# Substitutions in a minibinder against a Streptomyces protein

The target is a siderophore-interacting protein C-terminal domain-containing protein from Streptomyces.

Target sequence: MLLLGPAVADNRAIRFRPPEDTDLVLLWADETALPATAAVLETLPAGTPARVWLEVPHPGDVQDLATGADAEITWFVKDARDQGSPMALDSIRAAELPPAERPYVWIAGEAGCVRRLRRHFVGERGIDRGRVTFVGYWRHGLTEEQLREQG

Starting binder: SNLRVRITDDRVTVEYDGETETWYRIGKVRVEVDENGDTVTVEIEVKDEEGDDALLTITVAADDSVTVIVANLN

Backbone model:
Amino acid sequence: MLLLGPAVADNRAIRFRPPEDTDLVLLWADETALPATAAVLETLPAGTPARVWLEVPHPGDVQDLATGADAEITWFVKDARDQGSPMALDSIRAAELPPAERPYVWIAGEAGCVRRLRRHFVGERGIDRGRVTFVGYWRHGLTEEQLREQG
Amino acid sequence: SNLRVRITDDRVTVEYDGETETWYRIGKVRVEVDENGDTVTVEIEVKDEEGDDALLTITVAADDSVTVIVANLN
């Protein structure tokens, strides 16, 4: 379950609904959606072709995710100073994807990253907009912690 | 990071770190306050530049932090 800020509504970030005719699953997520990604991978039908790119803040966040899918999972460890651009984008652009007629894309994380990936999948790879699910967030706050750290 | 959200009669604009995204409103603005009065949530149905319907959810927490979530409605 993805929780961004207060849990006012249920988790609108998990909207994994591939059409029934899906023949390739493409997933990108950062740490905010990692639990949702793990759940998705556990539910994919055995042998489902999948390509997964995951970005996490620490090497210790890298884990073995259980799946029956035919998944290739690539992990990226974020530098704390890298913001707003997905580390995975160059890798995704260069990827040789399995042949597929009806791919499904699910991308979730920081909004700038999501926007760039959405533009790649729709605009550069030509994937139908109806086969792309995206969830992006922006955060801003002078939290009390941030205020106390200003010197 | 600077996050600015502007809601007008026909548009919602989100500006973050010098980048701007704009949506056209297509539905009601819904406002909900949690039971303690501490958290305000604003939901707005919008259409993006590519013609897809999406839901914008803006949450303002008690400490004045702001989160904006965009998700397509399909």

Every binding outcome comes from a predicted interface score, and the structures too are computed rather than measured.

## 1. Ala71Ile

Ala71Ile is predicted to be neutral, so the starting design remains the current lead. Ala71 sits in binder strand 7, which pairs with a target strand, and rests against target Val135. Isoleucine keeps that contact and also reaches target Ala13 and Arg15, with no evident benefit from the extra packing.

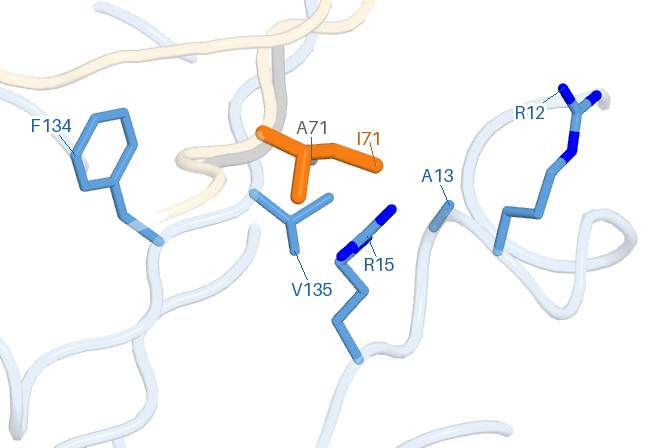
Ala71Ile, with the old side chain in gray, the new one in orange, and target residues including Ala13, Arg15 and Val135 in blue. Throughout, dashed lines are the polar contacts of just the one model drawn; the description keeps to bonds found in a majority of the models.

## 2. Asp63Trp/Val66Thr

Computed binding goes down sharply with Asp63Trp/Val66Thr. In the current lead, loop residue Asp63 grazes target Leu142 and Thr143, while Val66 in strand 7 makes a backbone hydrogen bond with target His140. The variant cannot be placed reliably on the target. Either the bulky indole or the polar threonine could be responsible.

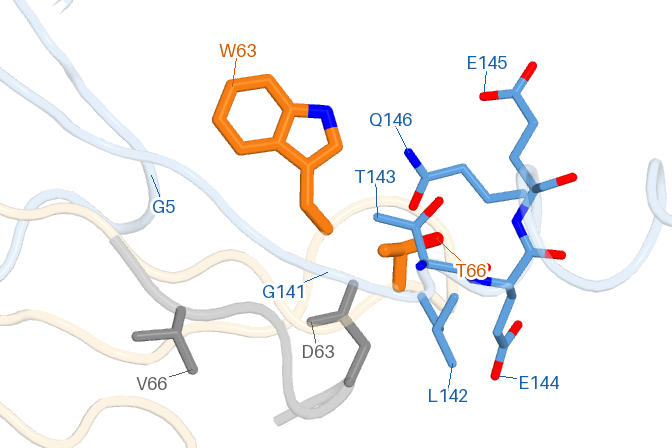
Asp63Trp/Val66Thr laid onto the current lead's pose, near target Gly5 and Gly141 through Gln146.

## 3. Asp48Arg/Asp52Glu

Asp48Arg/Asp52Glu is predicted to be highly damaging. Asp48 in binder strand 5 forms a salt bridge with target Arg118, and Asp52 in strand 6 bridges to both Arg118 and Arg129. No dependable complex emerges for the variant. Repulsion between arginines is a plausible cause, though the longer acid at position 52 may also fit poorly.

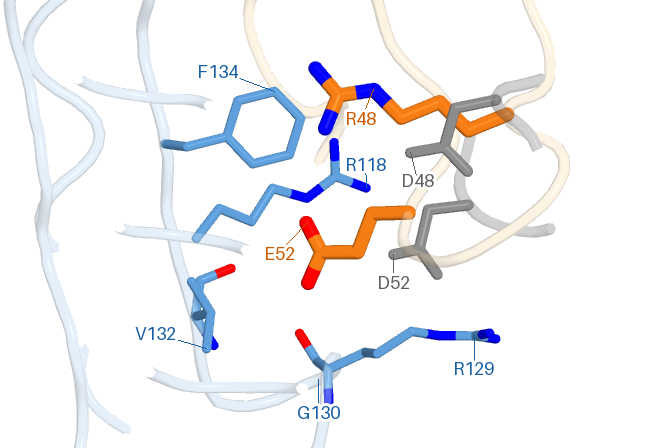
Asp48Arg/Asp52Glu superimposed on the current lead's pose, with target Arg118, Arg129 and Phe134.

## 4. Thr67Ile

The Thr67Ile variant is predicted to bind far more weakly. Thr67, in strand 7, only brushes target Leu4, Gly5, Trp138 and Arg139, yet with isoleucine the binding mode becomes uncertain. The substitution removes a hydroxyl and adds bulk, but such light contacts do not explain so large a loss.

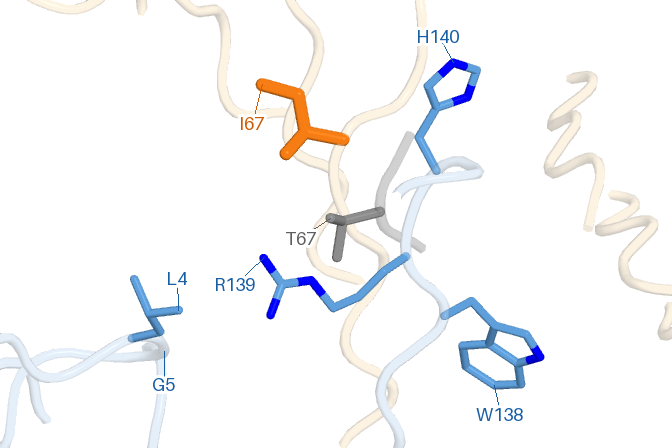
Thr67Ile beside target Leu4, Gly5, Trp138, Arg139 and His140.

## 5. Leu3Ser

Leu3Ser is inferior by the score. Leu3, in binder strand 1, lies against target Trp138, Arg139 and His140, whereas the serine variant has no trustworthy placement. A small polar side chain is probably a poor replacement for leucine's nonpolar surface beside these residues.

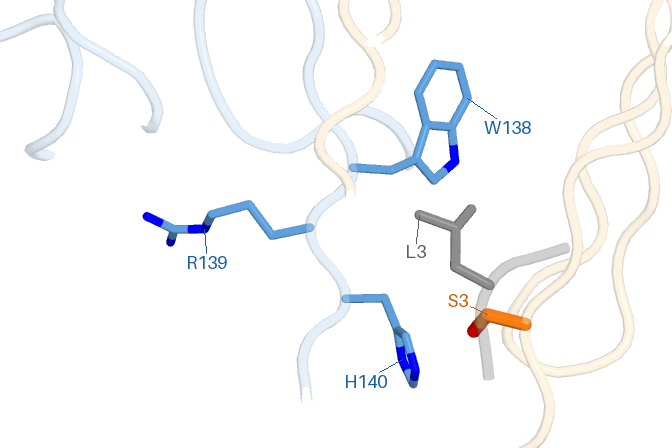
Leu3Ser overlaid on the current lead's pose, with target Trp138, Arg139 and His140.

## 6. Glu50Gln

Glu50Gln is predicted to be tolerated, without a gain. The salt bridge from this binder loop position to target Arg118 becomes a hydrogen bond, and the binder shifts. An amide can still accept a hydrogen bond from arginine, and the charge here appears dispensable.

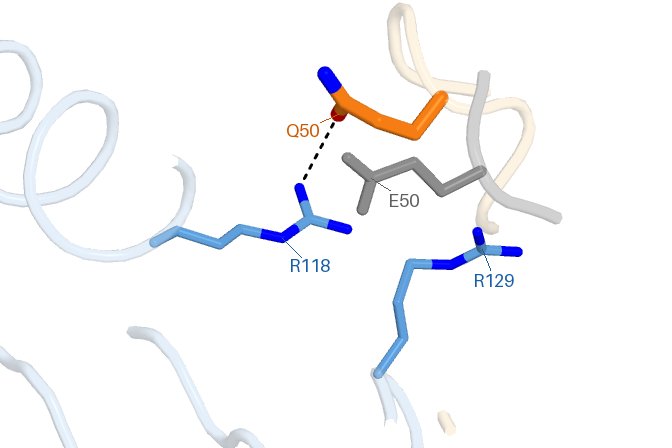
Glu50Gln with target Arg118 and Arg129.

## 7. Leu3Met/Glu19Arg

Computed binding holds about level with Leu3Met/Glu19Arg. Of leucine's target partners, Met3 keeps only His140. In strand 3, Glu19 had a salt bridge to target Arg115; Arg19 instead touches target Gly84, hydrogen bonds to its backbone and approaches the like charge of Arg116.

As the binder moves, its Glu50 gains a salt bridge to target Arg119 and its Ala54 meets Phe134, while its Val70 loses contact with Trp138. Gains and losses may cancel, and methionine's hydrophobic character may suit position 3 better than serine does.

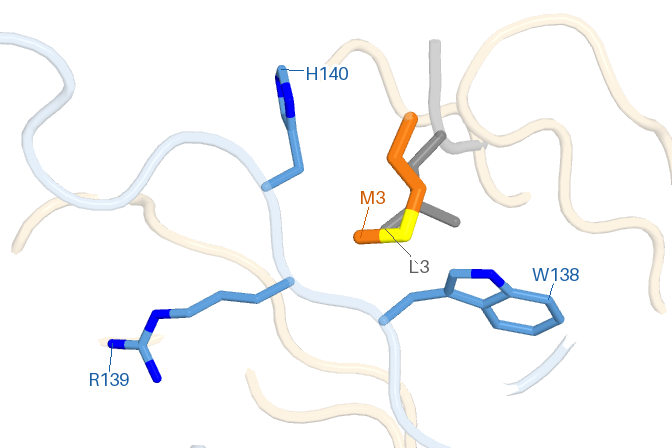
Leu3Met with target Trp138, Arg139 and His140.

## 8. Val68Ile

The prediction for Val68Ile is neutral. Both residues pair strand 7 with the backbone of target Trp138 and pack against that residue, so one more carbon seems to fit. In the adjusted pose, binder Asp52 meets target Phe134 and binder Glu50 loses its salt bridge to Arg118.

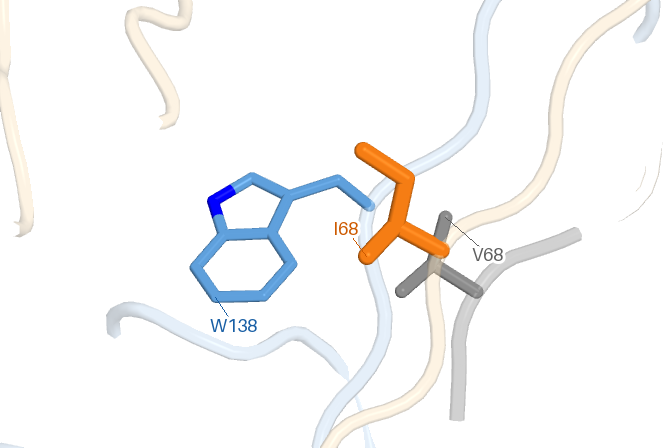
Val68Ile against target Trp138.

## 9. Ser1Gly/Glu50Ile

Ser1Gly/Glu50Ile is about equal to the current lead by the score. The binder's first residue hydrogen bonds to target His140 through its backbone, which glycine preserves. Ile50 replaces the salt bridge to target Arg118 with packing and makes a backbone hydrogen bond to Arg129. The repositioned binder also pairs its Glu49 with target Arg119, perhaps compensating.

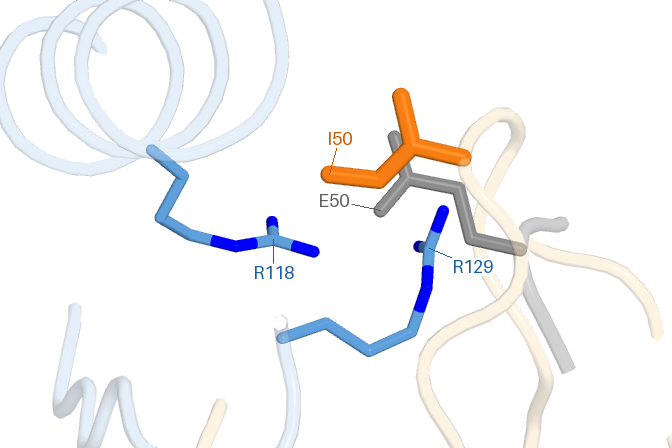
Glu50Ile near target Arg118 and Arg129.

## 10. Ile69Thr

Ile69Thr leaves computed binding essentially unchanged. Ile69, in strand 7, contacts target Leu4; after a shift in pose, Thr69 lies against target Tyr137 instead. Both side chains are beta-branched and suit a strand, which may matter more here than hydrophobicity.

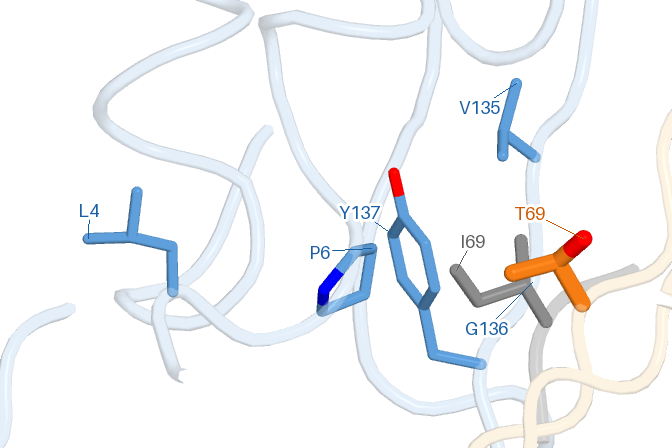
Ile69Thr among target Leu4, Pro6, Val135 and Tyr137.

## 11. Val68Phe

Val68Phe is predicted to be deleterious. Valine supplies both packing and backbone pairing at target Trp138, but the phenylalanine variant yields no reliable bound arrangement. Since isoleucine is tolerated, the likely difficulty is an aromatic ring too large for the space, or the loss of beta-branching.

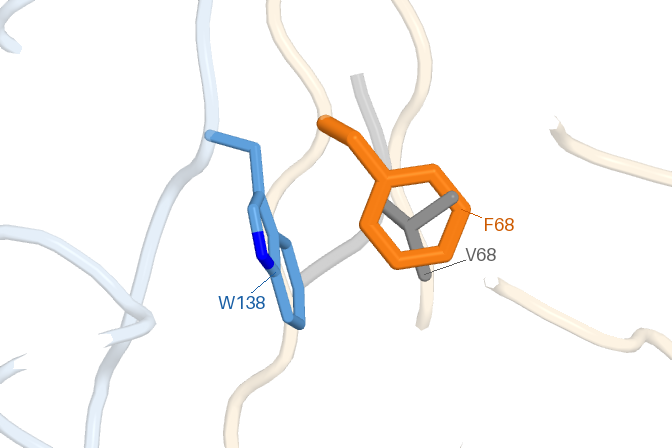
Val68Phe next to target Trp138.

## 12. Glu50Leu

With Glu50Leu, computed binding stays about the same, and the starting design is still the current lead. Leucine gives up the salt bridge and lies along target Arg118 and Arg129, whose side chains offer nonpolar stems as well as charge. The pose moves and binder Glu49 again pairs with target Arg119, suggesting an adaptable loop.

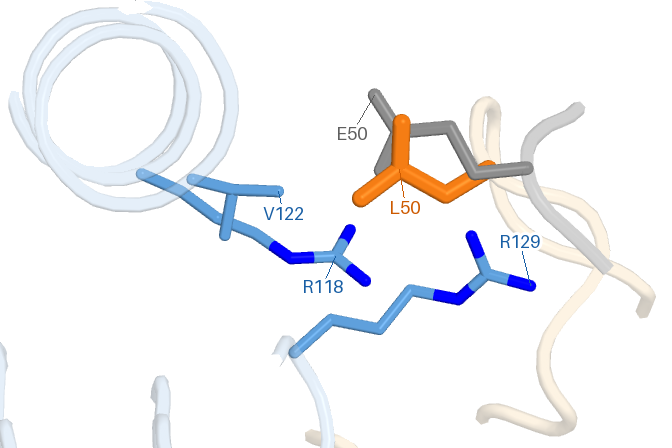
Glu50Leu with target Arg118, Val122 and Arg129.

## 13. Leu73Asn

Computed binding goes up sharply with Leu73Asn, and this variant becomes the current lead. Leu73, in the binder's C-terminal loop, only skims target Arg15, whereas Asn73 hydrogen bonds to target Arg17. A polar amide plausibly suits this arginine-rich edge better than a little-used hydrophobic group.

The binder also resettles, which may contribute. Its Asn74 gains a hydrogen bond to the backbone of target Arg129, its Thr67 meets Leu2, its Trp23 moves from Trp138 to Phe134, and its Glu50 loses the salt bridge to Arg118.

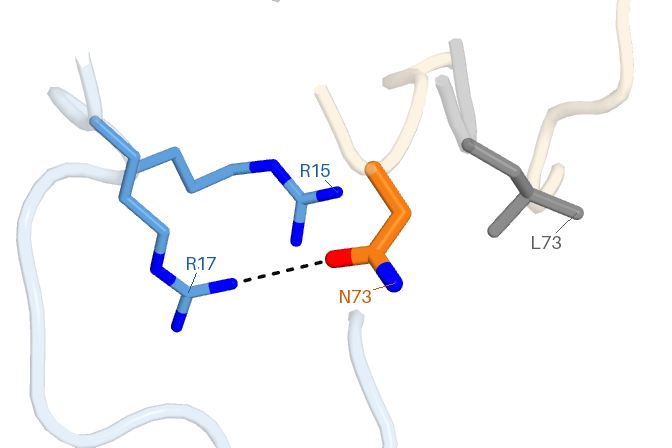
Leu73Asn with target Arg15 and Arg17.

## 14. Glu21Phe/Glu50Asp

Glu21Phe/Glu50Asp is predicted to be advantageous and is carried forward with Leu73Asn. In strand 3, Glu21 touches target Arg115 and Trp138 and forms a salt bridge with the arginine. Phe21 gives up the bridge, keeps both packing partners and also covers target Gly112, where the lack of a side chain may leave room for a ring.

In the loop, Glu50 only leans on target Arg129, while Asp50 forms salt bridges with Arg118 and Arg119 and a backbone hydrogen bond to Arg129. Among the accompanying shifts, binder Trp23 returns to target Trp138, and binder Ala54 meets target Phe134 as binder Val70 leaves it. Neither substitution can be credited alone.

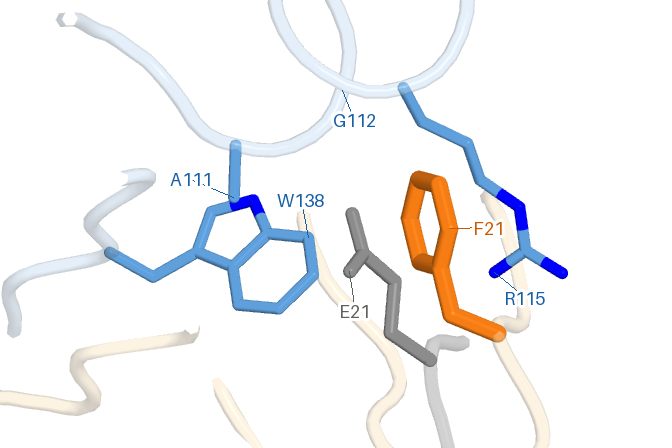
Glu21Phe with target Ala111, Gly112, Arg115 and Trp138.

## 15. Ala54Met

By the score, Ala54Met is far inferior to the current lead. This strand 6 position contacts target Phe134 with either residue, but the binder is displaced. Its Asp50 and Asp52 lose packing against target Arg119 and Arg118, respectively, and its Asn74 loses the hydrogen bond to Arg129. Methionine may be too long for the gap.

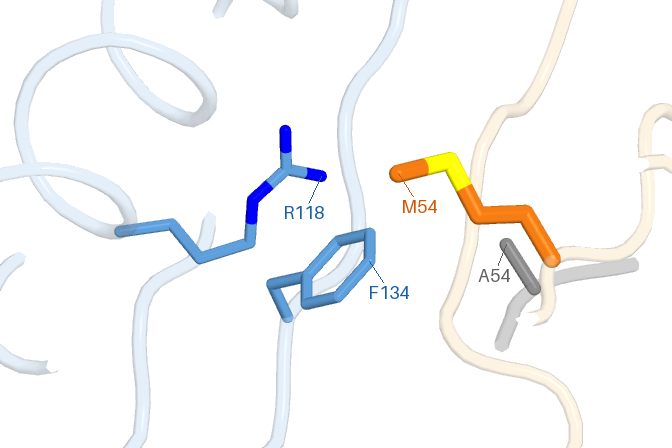
Ala54Met beside target Arg118 and Phe134.

## 16. Leu3Asn/Tyr16Ile

Leu3Asn/Tyr16Ile is predicted to be strongly deleterious. Leu3 touches target Trp138 and His140; Asn3 leaves the tryptophan, contacts Leu142 and makes hydrogen bonds to His140 and Gln146. In strand 2, Ile16 keeps tyrosine's contact with target Trp138 and adds His140.

In the altered pose, binder Val14 also leaves Trp138, and binder Glu19 loses a salt bridge to target Arg116. Thinner hydrophobic cover around the tryptophan could explain the drop, though the two substitutions are not separated.

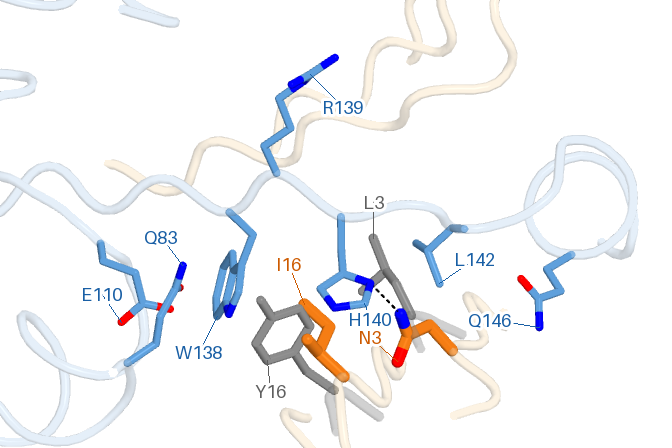
Leu3Asn/Tyr16Ile with target residues including Trp138, His140, Leu142 and Gln146.

## 17. Leu3Lys

Computed binding goes down with Leu3Lys. Lysine keeps target His140, trades Trp138 for Leu142 and makes a backbone hydrogen bond with Thr143. Binder Val5 and Val14 also reach Leu142 as the pose changes, but binder Val66 loses its backbone pairing with His140. Together with the serine and asparagine variants, this suggests that position 3 prefers a nonpolar residue.

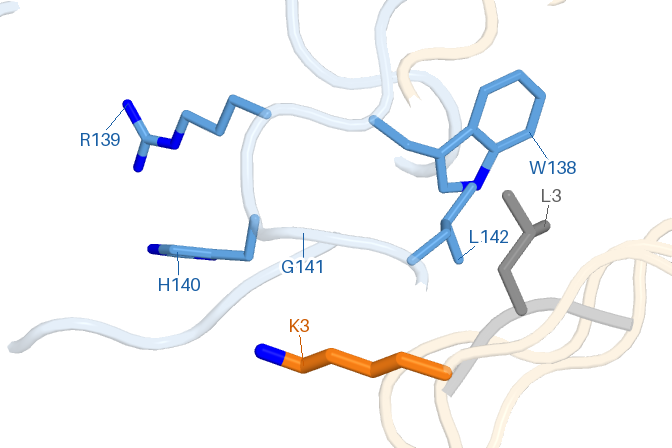
Leu3Lys alongside target Trp138 through Leu142.

## 18. Ala54Val

The Ala54Val variant is predicted to bind more tightly and becomes the current lead. Valine keeps alanine's contact with target Phe134. Binder Asp52 now touches that ring too, binder Leu3 regains Arg139, and the backbone of binder Gly51 hydrogen bonds to Arg129. The gain comes although target Arg118 loses its salt bridges with binder Asp48 and Asp50. Compact, strand-favoring valine probably fills a space that methionine overfills.

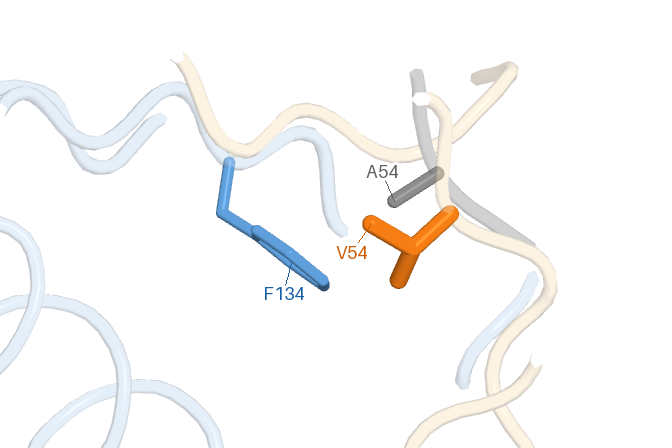
Ala54Val against target Phe134.

## The resulting design

The best design overall carries Glu21Phe/Glu50Asp/Ala54Val/Leu73Asn. It is far superior to the start by the score, and its interface is predicted with confidence.

Final binder: SNLRVRITDDRVTVEYDGETFTWYRIGKVRVEVDENGDTVTVEIEVKDEDGDDVLLTITVAADDSVTVIVANNN

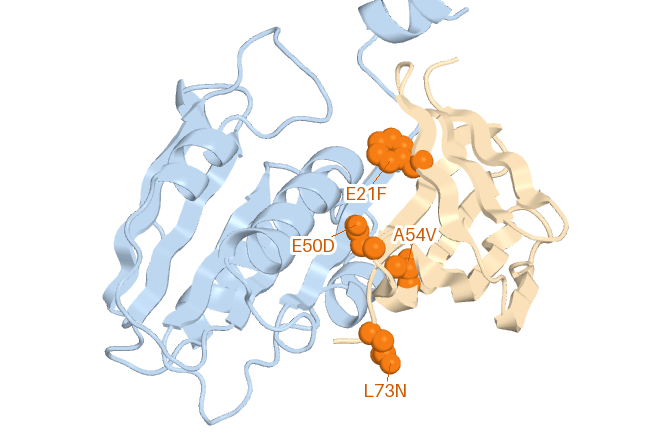
The whole final complex, with the target in pale blue, the binder in pale orange and the side chains that differ from the start as orange spheres.

## What the predictions favor

The predictions favor a binder that pairs a strand with the target's. Binder Val66, Val68, Val70 and Asn72 make backbone hydrogen bonds with target His140, Trp138, Gly136 and Phe134, respectively. Position 68 accepts valine or isoleucine, position 67 is best left as threonine, and positions 69 and 71 allow some variation.

Target Trp138 appears to want a hydrophobic and aromatic surround, supplied by binder Leu3, Val14, Tyr16, Phe21, Trp23, Val68 and Val70. Against target Phe134, valine is the best residue tried at binder position 54.

The target's arginines are met mainly by acidic and polar groups. Binder Glu19 pairs with Arg116, binder Glu49 and Asp50 with Arg119, and binder Asp52 with Arg118 and Arg129, although position 50 also tolerates uncharged residues in the starting design. At the binder's C-terminus, asparagine is strongly preferred to leucine at position 73, and Asn72 and Asn74 hydrogen bond to the target backbone.

The predictions argue against polar or charged residues at binder position 3, methionine at 54, isoleucine at 67 and phenylalanine at 68. They also disfavor Asp48Arg/Asp52Glu, Asp63Trp/Val66Thr and Leu3Asn/Tyr16Ile, each tested only as a pair.